Interface edits in a nanobody designed against a YgjP-like metallopeptidase

The target was a YgjP-like metallopeptidase domain-containing protein from unclassified Chloroflexota.

Target sequence: MSLSQRQLMVIIESQKMITVSYSNLQIPVTVWFEERNRLRITVQPDKSIVAKAPLDHSLDEVQAKLEKRASWMAQQLEYFDQYHPILPERQYVSGETHYYLGRQYRLKVMAGSENDVKLIGKYFVLTTTQPENLERKQQILQDWYTRHAKVFIQNRSELFVDRLIELGARKPEIKYRRMNKRWGSCTPSGVITFNTELIKAPTHCIDYVVLHELCHLVHEGHNAKFYHLLDVLMPDWKKRKERLEKVILV

Starting nanobody, numbered sequentially along the chain: EVQLLESGGGEVQPGGSLRLSCAASGFTVSTADMSWYRQAPGKQREWVSTINKNGNIYYAESVKGRFTISRDNAKNTLYLQMSSLRAEDTAVYYCAKIDEDIDTKRRTLDIHTYWGQGTLVTVKP

Modelled complex:
Amino acid sequence: MSLSQRQLMVIIESQKMITVSYSNLQIPVTVWFEERNRLRITVQPDKSIVAKAPLDHSLDEVQAKLEKRASWMAQQLEYFDQYHPILPERQYVSGETHYYLGRQYRLKVMAGSENDVKLIGKYFVLTTTQPENLERKQQILQDWYTRHAKVFIQNRSELFVDRLIELGARKPEIKYRRMNKRWGSCTPSGVITFNTELIKAPTHCIDYVVLHELCHLVHEGHNAKFYHLLDVLMPDWKKRKERLEKVILV
Amino acid sequence: EVQLLESGGGEVQPGGSLRLSCAASGFTVSTADMSWYRQAPGKQREWVSTINKNGNIYYAESVKGRFTISRDNAKNTLYLQMSSLRAEDTAVYYCAKIDEDIDTKRRTLDIHTYWGQGTLVTVKP
């Protein structure tokens, strides 16, 4: 057995599983004992939790320390529920760059008696009762994006819907949600869902996504008829798609 | 540099009392989570008591009612007043400063403990 294999065997034998209770939750944690001075709790993007503990800690000591931080772990797990599998590197602090309709804005966080977001000049001005709470600031800004995405994308959709109905489309049912891997979808029954993150893209890219999904009301698959329709209705769609692929998310 | 120096240990008869002191330097005791731990011969280190930076005080069940943790911010010193001592209280007692560091970007919480050198308490049979 190689030295590397023996090192792996030692690491595996040091691994312990514990469960930390918080309210009604049972939070599993993988504990590794290794040469270090700090107990480190990491909540990973897949919602697994790893604790790396110094060799001089007992498992009971690790259990007790983790139990004292159970609310922090639960808070991180809830955060990843919103953004899994996409990990935002955003910290929601003043000076941070955020996008709206393809333009850059700087976040300005202010303490206040109400939670609010306004676009003023080149700033997203975020006012909150909890200016140090990352998850709360994220929620406030995300809610703002969602509200504006619904209105803006609906208005852009109305530019195309009548034309598609003339070409045989049924009247769509349009929904909005945050999506991790796509800008929009269309079901065979005519339900179109747009990714609310689309609001961060330039308007001409938003129009492309909107038209793309509406064309699915006429041609279900990505066949020659679909692309011919897209060519007719939006001759530069390939340039808009290329630009969209460069949009910076989160 | 964080430094913790315990004193006040010694030999005592059952039922007796001792006061342990922990002189701190490199930080202000009132701004930190401070704890006492003990380690009896052949046993694992055991938590005894904590006074946190908000002034809240906690005790292990085995010492509740017999031990009192306190601090003197002017002297930057942590105390453990021990009374009604028993043979099972024989241990090396350690002063500890507990630091927490949160990295919100990486979703990590680091817990670091600074230890003193310890002071021996022996309760004679």

All structures and binding effects here came from computation, and none was measured.

1. Three edits were made to the binder's CDR3 loop: Ile102 to Val, Lys105 to Arg and Asp110 to Gln. Predicted binding was essentially unchanged, so the starting design stayed. Gln110 still lay against target Arg38 and Arg40 but, being neutral, lost the salt bridge to Arg40, which suggests that bridge was dispensable here. Binder position 102 still only grazed target Trp72, and neither basic residue at 105 found a lasting partner.

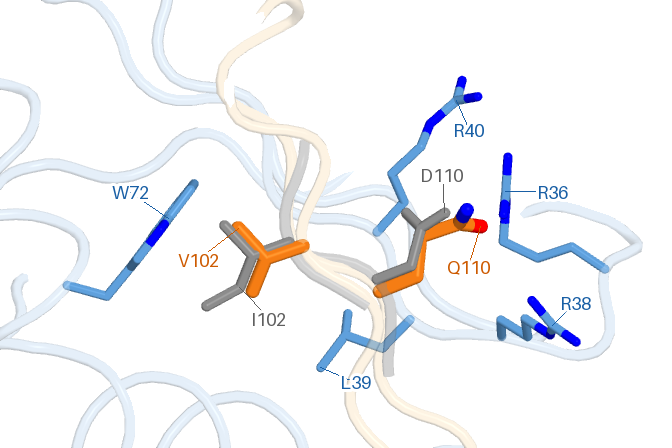
Asp110 to Gln and Ile102 to Val, with old side chains gray, new ones orange, and target residues including Arg38, Arg40 and Trp72 blue. Only one of the repeated predictions is pictured each time, with dashes for its possible hydrogen bonds; the text counts only contacts that most of the models share.

2. Evaluating Arg107 to Ile, Thr108 to Ala and Asp110 to Ile in CDR3 suggested much poorer binding. Binder Arg107 had hydrogen-bonded to target Gln76 and rested against Val43, Tyr79 and Phe80, while the other two had touched target Arg40. The variant could not be placed reliably, so blaming the removal of polar groups is only an inference.

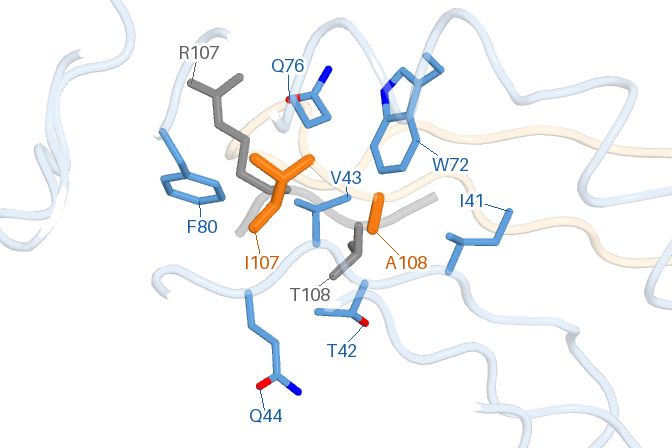
Arg107 to Ile and Thr108 to Ala, overlaid on the earlier pose beside target Thr42, Val43, Gln76 and Phe80.

3. The binder was altered by Ile102 to Val, Leu109 to Ile and Asp110 to Asn. Its modelled grip stayed about the same, and the edits were not kept. Binder Ile109 lost leucine's packing against target Ile41 but retained the backbone hydrogen bond to it, along with contacts to Arg69 and Trp72. Binder Asn110 replaced the salt bridge to target Arg40 with a hydrogen bond, so a neutral amide again seemed adequate.

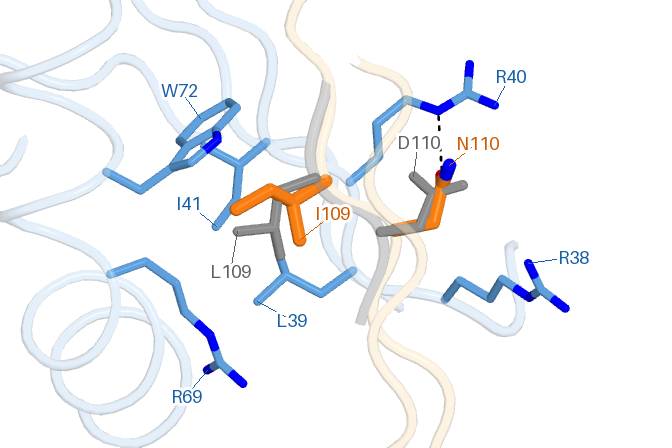
Leu109 to Ile and Asp110 to Asn, with target Arg40, Ile41, Arg69 and Trp72.

4. For Arg107 to Tyr, Leu109 to Ile and Thr113 to Pro in CDR3, the prediction was greatly weakened binding relative to the starting design. No trustworthy pose emerged. Since Ile109 had just been tolerated, the likelier causes were losing the binder's arginine or constraining its backbone with proline, where Thr113 had merely brushed target Lys65.

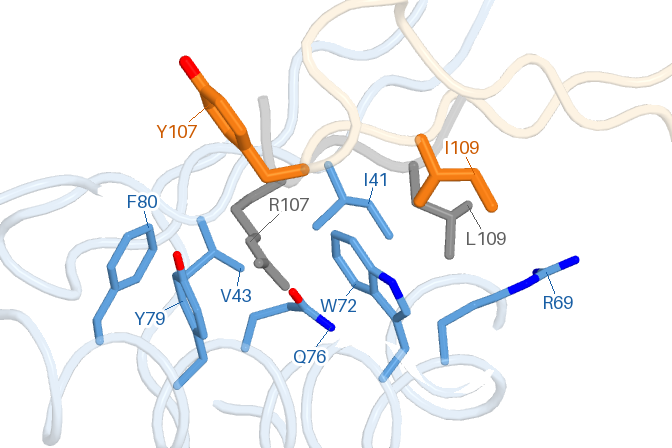
Arg107 to Tyr and Leu109 to Ile, overlaid on the earlier pose beside target Ile41, Trp72, Gln76 and Phe80.

5. The next CDR3 edits were Lys105 to Tyr, Leu109 to Tyr and His112 to Asp. The computed outcome was a large improvement, making this the best design so far. Where lysine had made no stable contact, binder Tyr105 nestled against target Trp183, Tyr208, Val209 and His212 and hydrogen-bonded to Glu213. A ring tipped with a hydroxyl plausibly suited this aromatic pocket with its acidic edge. Binder Tyr109 kept leucine's contacts, and Asp112 traded a hydrogen bond to the backbone of target Asn37 for a salt bridge with Arg38. The pose also shifted, bringing binder Asp101 against target Gly221 and His222. No single edit's share was isolated.

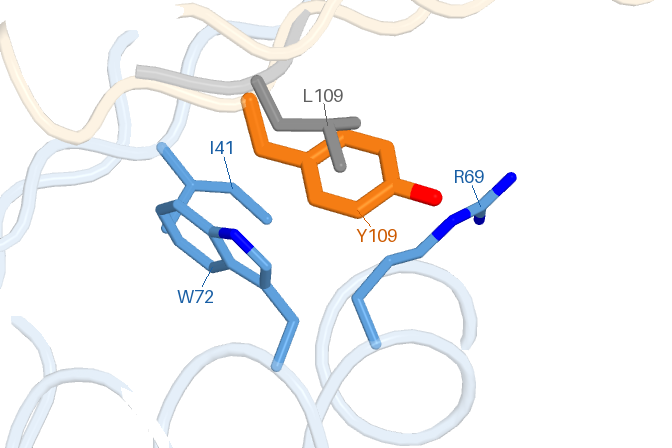
Leu109 to Tyr beside target Ile41, Arg69 and Trp72, with the old binder overlaid on the new pose.

6. Scoring Asn52 to Phe and Lys53 to Asp in CDR2, together with Tyr105 to Lys, suggested far poorer binding than variant 5. Both CDR2 positions gained partners: Phe52 met target Ala64 and Lys68, and Asp53 formed a salt bridge with that lysine. However, binder Lys105 made none of tyrosine's pocket contacts, the pose moved, and binder Asp101 left target Gly221 and His222. Those losses apparently outweighed the gains.

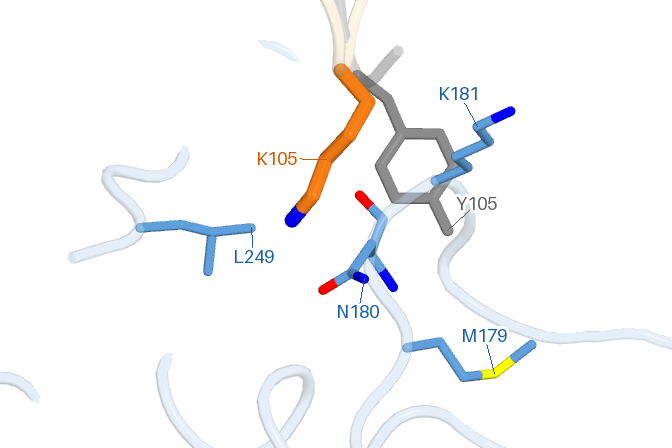
Tyr105 to Lys beside target Met179, Asn180, Lys181 and Leu249, with the old binder overlaid on the new pose.

7. The binder's CDR3 received Ile102 to Met, Arg106 to Gln and Tyr109 to Ile. Its predicted hold loosened sharply, leaving no dependable pose. In variant 5, binder Ile102 had touched target Trp72, and binder Arg106 had bonded to the backbone of target Gly184 and paired with Glu213. Glutamine cannot supply that charge, which may have mattered despite the repulsion arginine faced from nearby target Arg182.

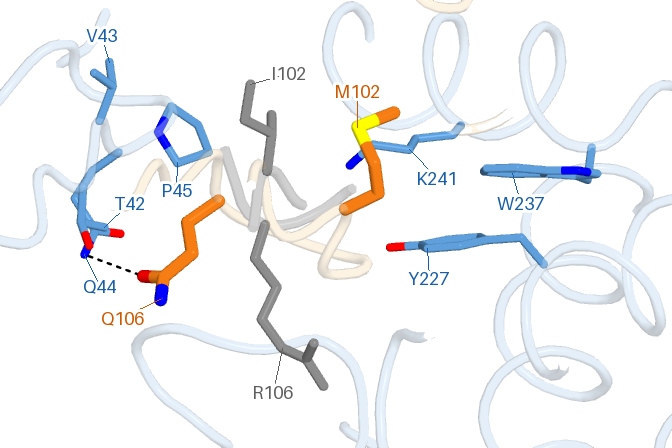
Arg106 to Gln and Ile102 to Met, with target Thr42, Val43, Tyr227 and Trp237.

8. With Asp103 to Met, Tyr105 to Glu and Tyr109 to Phe in CDR3, binding was predicted to be much weaker than in the best design so far. The new contacts could not be established. Binder Asp103 had hydrogen-bonded to target His222, a role methionine fills poorly. Glutamate at 105 also removed the aromatic ring and might have been repelled by target Glu213.

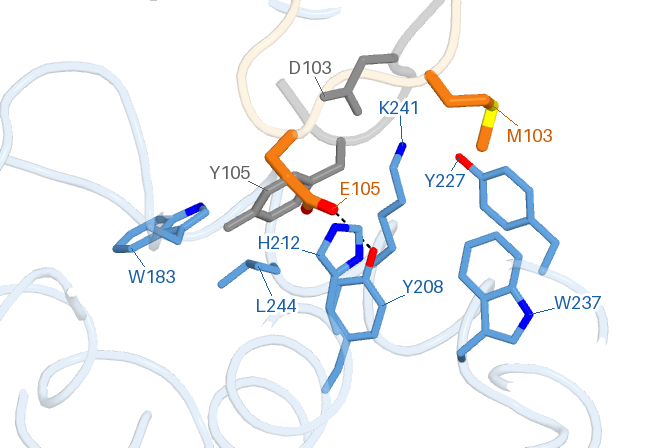
Tyr105 to Glu and Asp103 to Met, with target Trp183, Tyr208 and His212.

9. Another variant combined Ile102 to Thr, Arg107 to Lys and Asp112 to Pro. The expected result was a steep decline in binding, and the pose was uncertain. In variant 5, binder Arg107 and Asp112 had formed salt bridges with target Glu245 and Arg38, respectively. Lysine retained the charge without arginine's flat hydrogen-bonding head, proline removed an acid, and threonine offered target Trp72 less nonpolar surface. Any of these could have contributed.

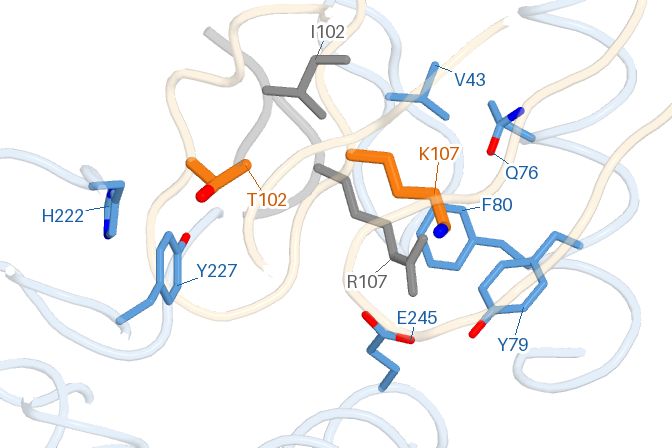
Arg107 to Lys and Ile102 to Thr, with target Gln76, Tyr79, Phe80 and Glu245.

10. Modelling Asp101 to Leu, Arg107 to Ser and Asp112 to Glu in CDR3 pointed to poorer binding. Binder Leu101 still touched target His222 but lost aspartate's hydrogen bonds to it. Binder Ser107 kept the bonds to target Val43 and Gln76 while losing Tyr79 and the Glu245 salt bridge. Because binder Glu112 preserved the pairing with target Arg38, the other two edits seemed the likelier causes.

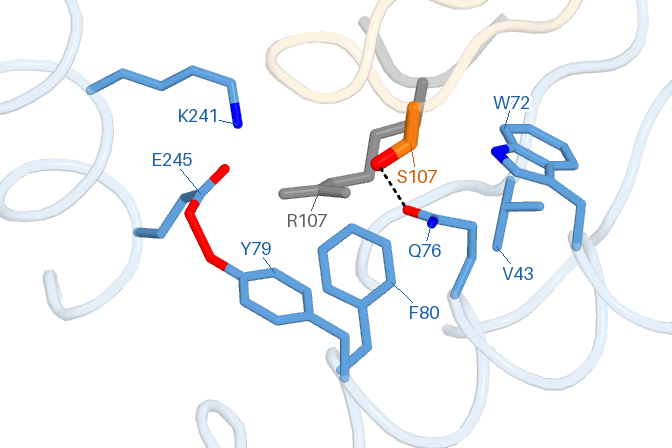
Arg107 to Ser, with target Val43, Gln76, Tyr79, Phe80 and Glu245.

11. The binder was changed by Arg107 to Gly, Tyr109 to Ile and Asp110 to Glu. Its computed grip loosened. Binder Gly107 and Ile109 maintained the backbone bonds to target strand residues Val43 and Ile41, though packing against Ile41 went. Binder Glu110 paired with target Arg36 and Arg40 instead of Arg38 and Arg40. Glycine left nothing to reach target Gln76, Tyr79, Phe80 or Glu245, probably the main cost.

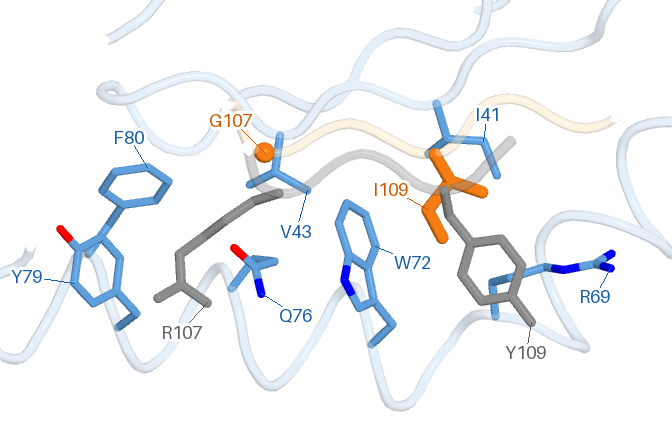
Arg107 to Gly and Tyr109 to Ile, with target Ile41, Val43, Trp72 and Phe80.

12. For Arg106 to Gln, Thr108 to Tyr and Ile111 to Ser in CDR3, predicted binding fell far below the best design so far. With no reliable pose, only the old contacts offered clues. Glutamine again removed the charge facing target Glu213, tyrosine may have crowded target Arg40 and Thr42, and serine lacked the bulk that isoleucine had set against target Leu39 and Arg69.

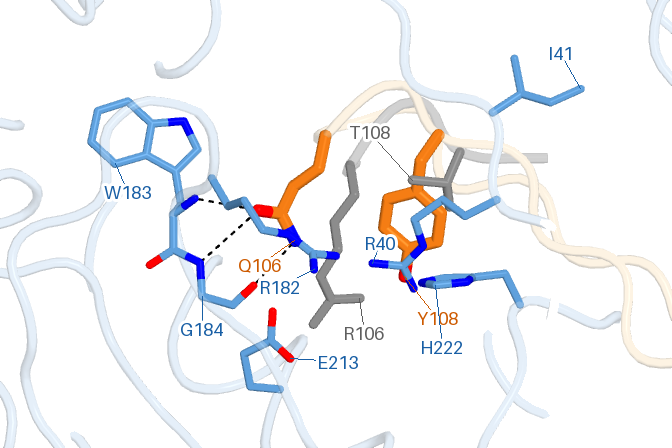
Arg106 to Gln and Thr108 to Tyr, with target Arg40, Arg182, Gly184 and Glu213.

13. The edits Asp103 to Asn, Asp110 to Tyr and Ile111 to Thr were made together. The modelled outcome was a large drop in binding, without a convincing pose. The binder gave up acids facing target His222, Arg38 and Arg40, plus some nonpolar surface against Leu39. Neutral residues at 110 had been tolerated in the starting design, so tyrosine's size or the accompanying edits may have mattered more than that charge.

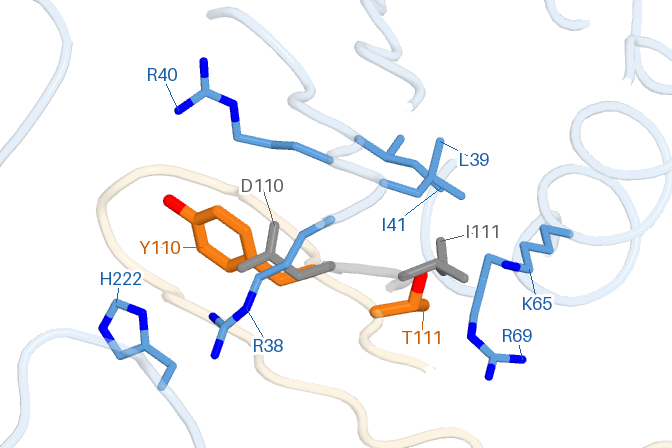
Asp110 to Tyr and Ile111 to Thr, with target Arg38, Leu39, Arg40 and Arg69.

14. Scoring Asn52 to Phe, Lys53 to Asp and Tyr109 to Ile suggested better binding, and all three were carried into the new best design so far. At previously unengaged positions, binder Phe52 lay against target helix residues Ala64 and Lys68, and binder Asp53 offered that lysine an opposite charge. Binder Asp33 also gained salt bridges to target Lys68 and Arg69. Binder Ile109 kept tyrosine's contacts except the packing against target Ile41. The same CDR2 edits had appeared in variant 6, strengthening the inference that losing Tyr105 caused that decline.

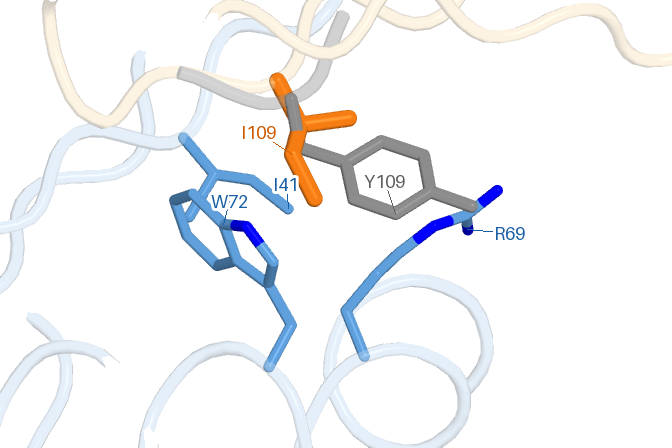
Tyr109 to Ile, with target Ile41, Arg69 and Trp72.

15. This binder was then altered by Asp33 to Glu in CDR1, Tyr58 to Lys in CDR2 and Asp103 to Thr. Its predicted hold weakened. Binder Glu33 kept the salt bridge to target Arg69 but lost the one to Lys68. Binder Lys58 exchanged packing against target Glu67 for a salt bridge, while binder Thr103 hydrogen-bonded to target His222 without aspartate's packing. The new charge pair apparently did not repay these losses.

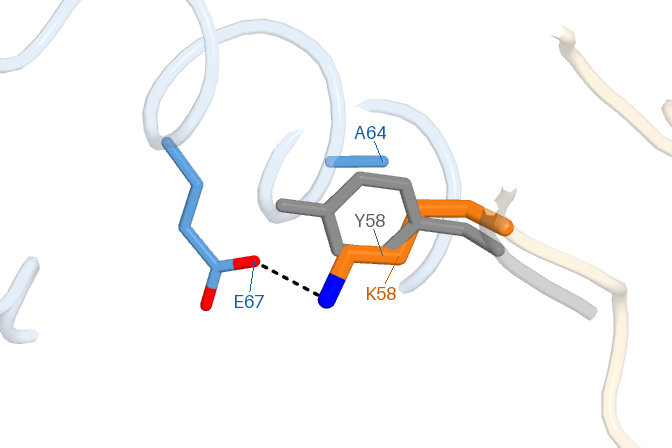
Tyr58 to Lys, with target Ala64 and Glu67.

16. With Tyr58 to Asn, Arg107 to Leu and Asp110 to Glu, computed binding was far weaker than for variant 14. Binder Asn58 no longer reached target Glu67. Binder Leu107 retained the backbone bond to target Val43 and contact with Phe80, but lost Gln76, Tyr79 and Glu245, as might be expected of a shorter, nonpolar side chain. An extra salt bridge from binder Glu110 to target Arg36 seemingly could not compensate.

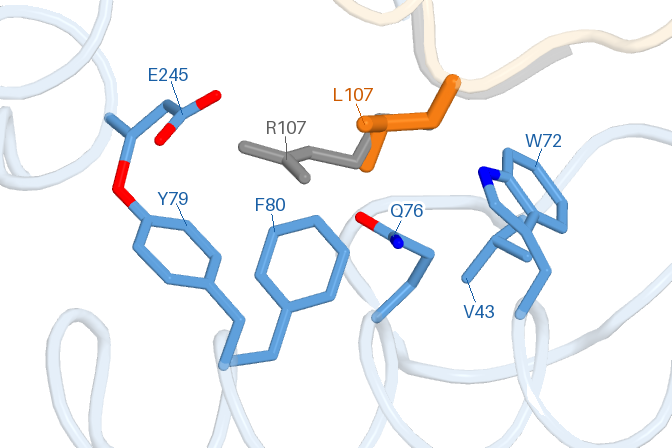
Arg107 to Leu, with target Val43, Gln76, Tyr79, Phe80 and Glu245.

The best design overall was variant 14, carrying Asn52 to Phe, Lys53 to Asp, Lys105 to Tyr, Leu109 to Ile and His112 to Asp. It was predicted to bind far better than the start, with moderate confidence in its modelled interface.

Final sequence: EVQLLESGGGEVQPGGSLRLSCAASGFTVSTADMSWYRQAPGKQREWVSTIFDNGNIYYAESVKGRFTISRDNAKNTLYLQMSSLRAEDTAVYYCAKIDEDIDTYRRTIDIDTYWGQGTLVTVKP

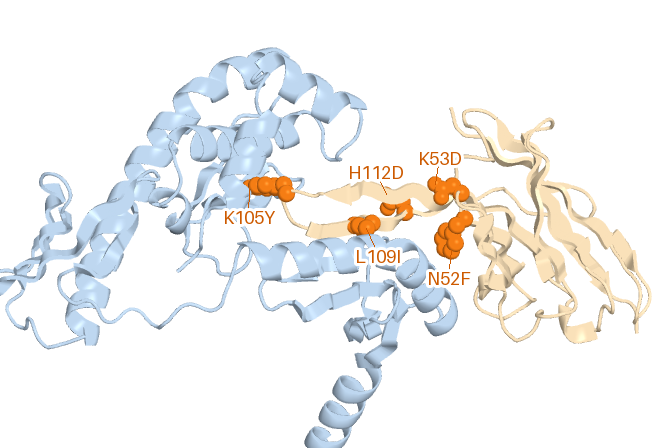
The whole final complex, with the target pale blue, the binder pale orange and side chains that differ from the start as orange spheres.

Although edits always came in groups, the predictions favored a consistent arrangement. Binder positions 107, 109 and 111 paired their backbones with target Val43, Ile41 and Leu39. Beside this strand, the preferred binder had tyrosine at 105 for the aromatic pocket, arginine at 106 for target Glu213, and arginine at 107 to span target Gln76, Tyr79, Phe80 and Glu245. Binder position 109 accepted leucine, isoleucine or tyrosine, while isoleucine remained the choice at 111.

The predictions also favored acids at binder positions 33, 53 and 112, facing target Lys68, Arg69 and Arg38, and aspartates at binder 101 and 103 beside target His222. Aromatic rings at binder 52 and 58 appeared to suit the target helix around Ala64, and binder 110 tolerated amides in the starting design. The edits to avoid, each seen only in variants predicted to bind worse, were replacing Arg106 or Arg107, swapping Tyr105 for a charged residue, making Ile111 polar, and putting proline at 112 or 113.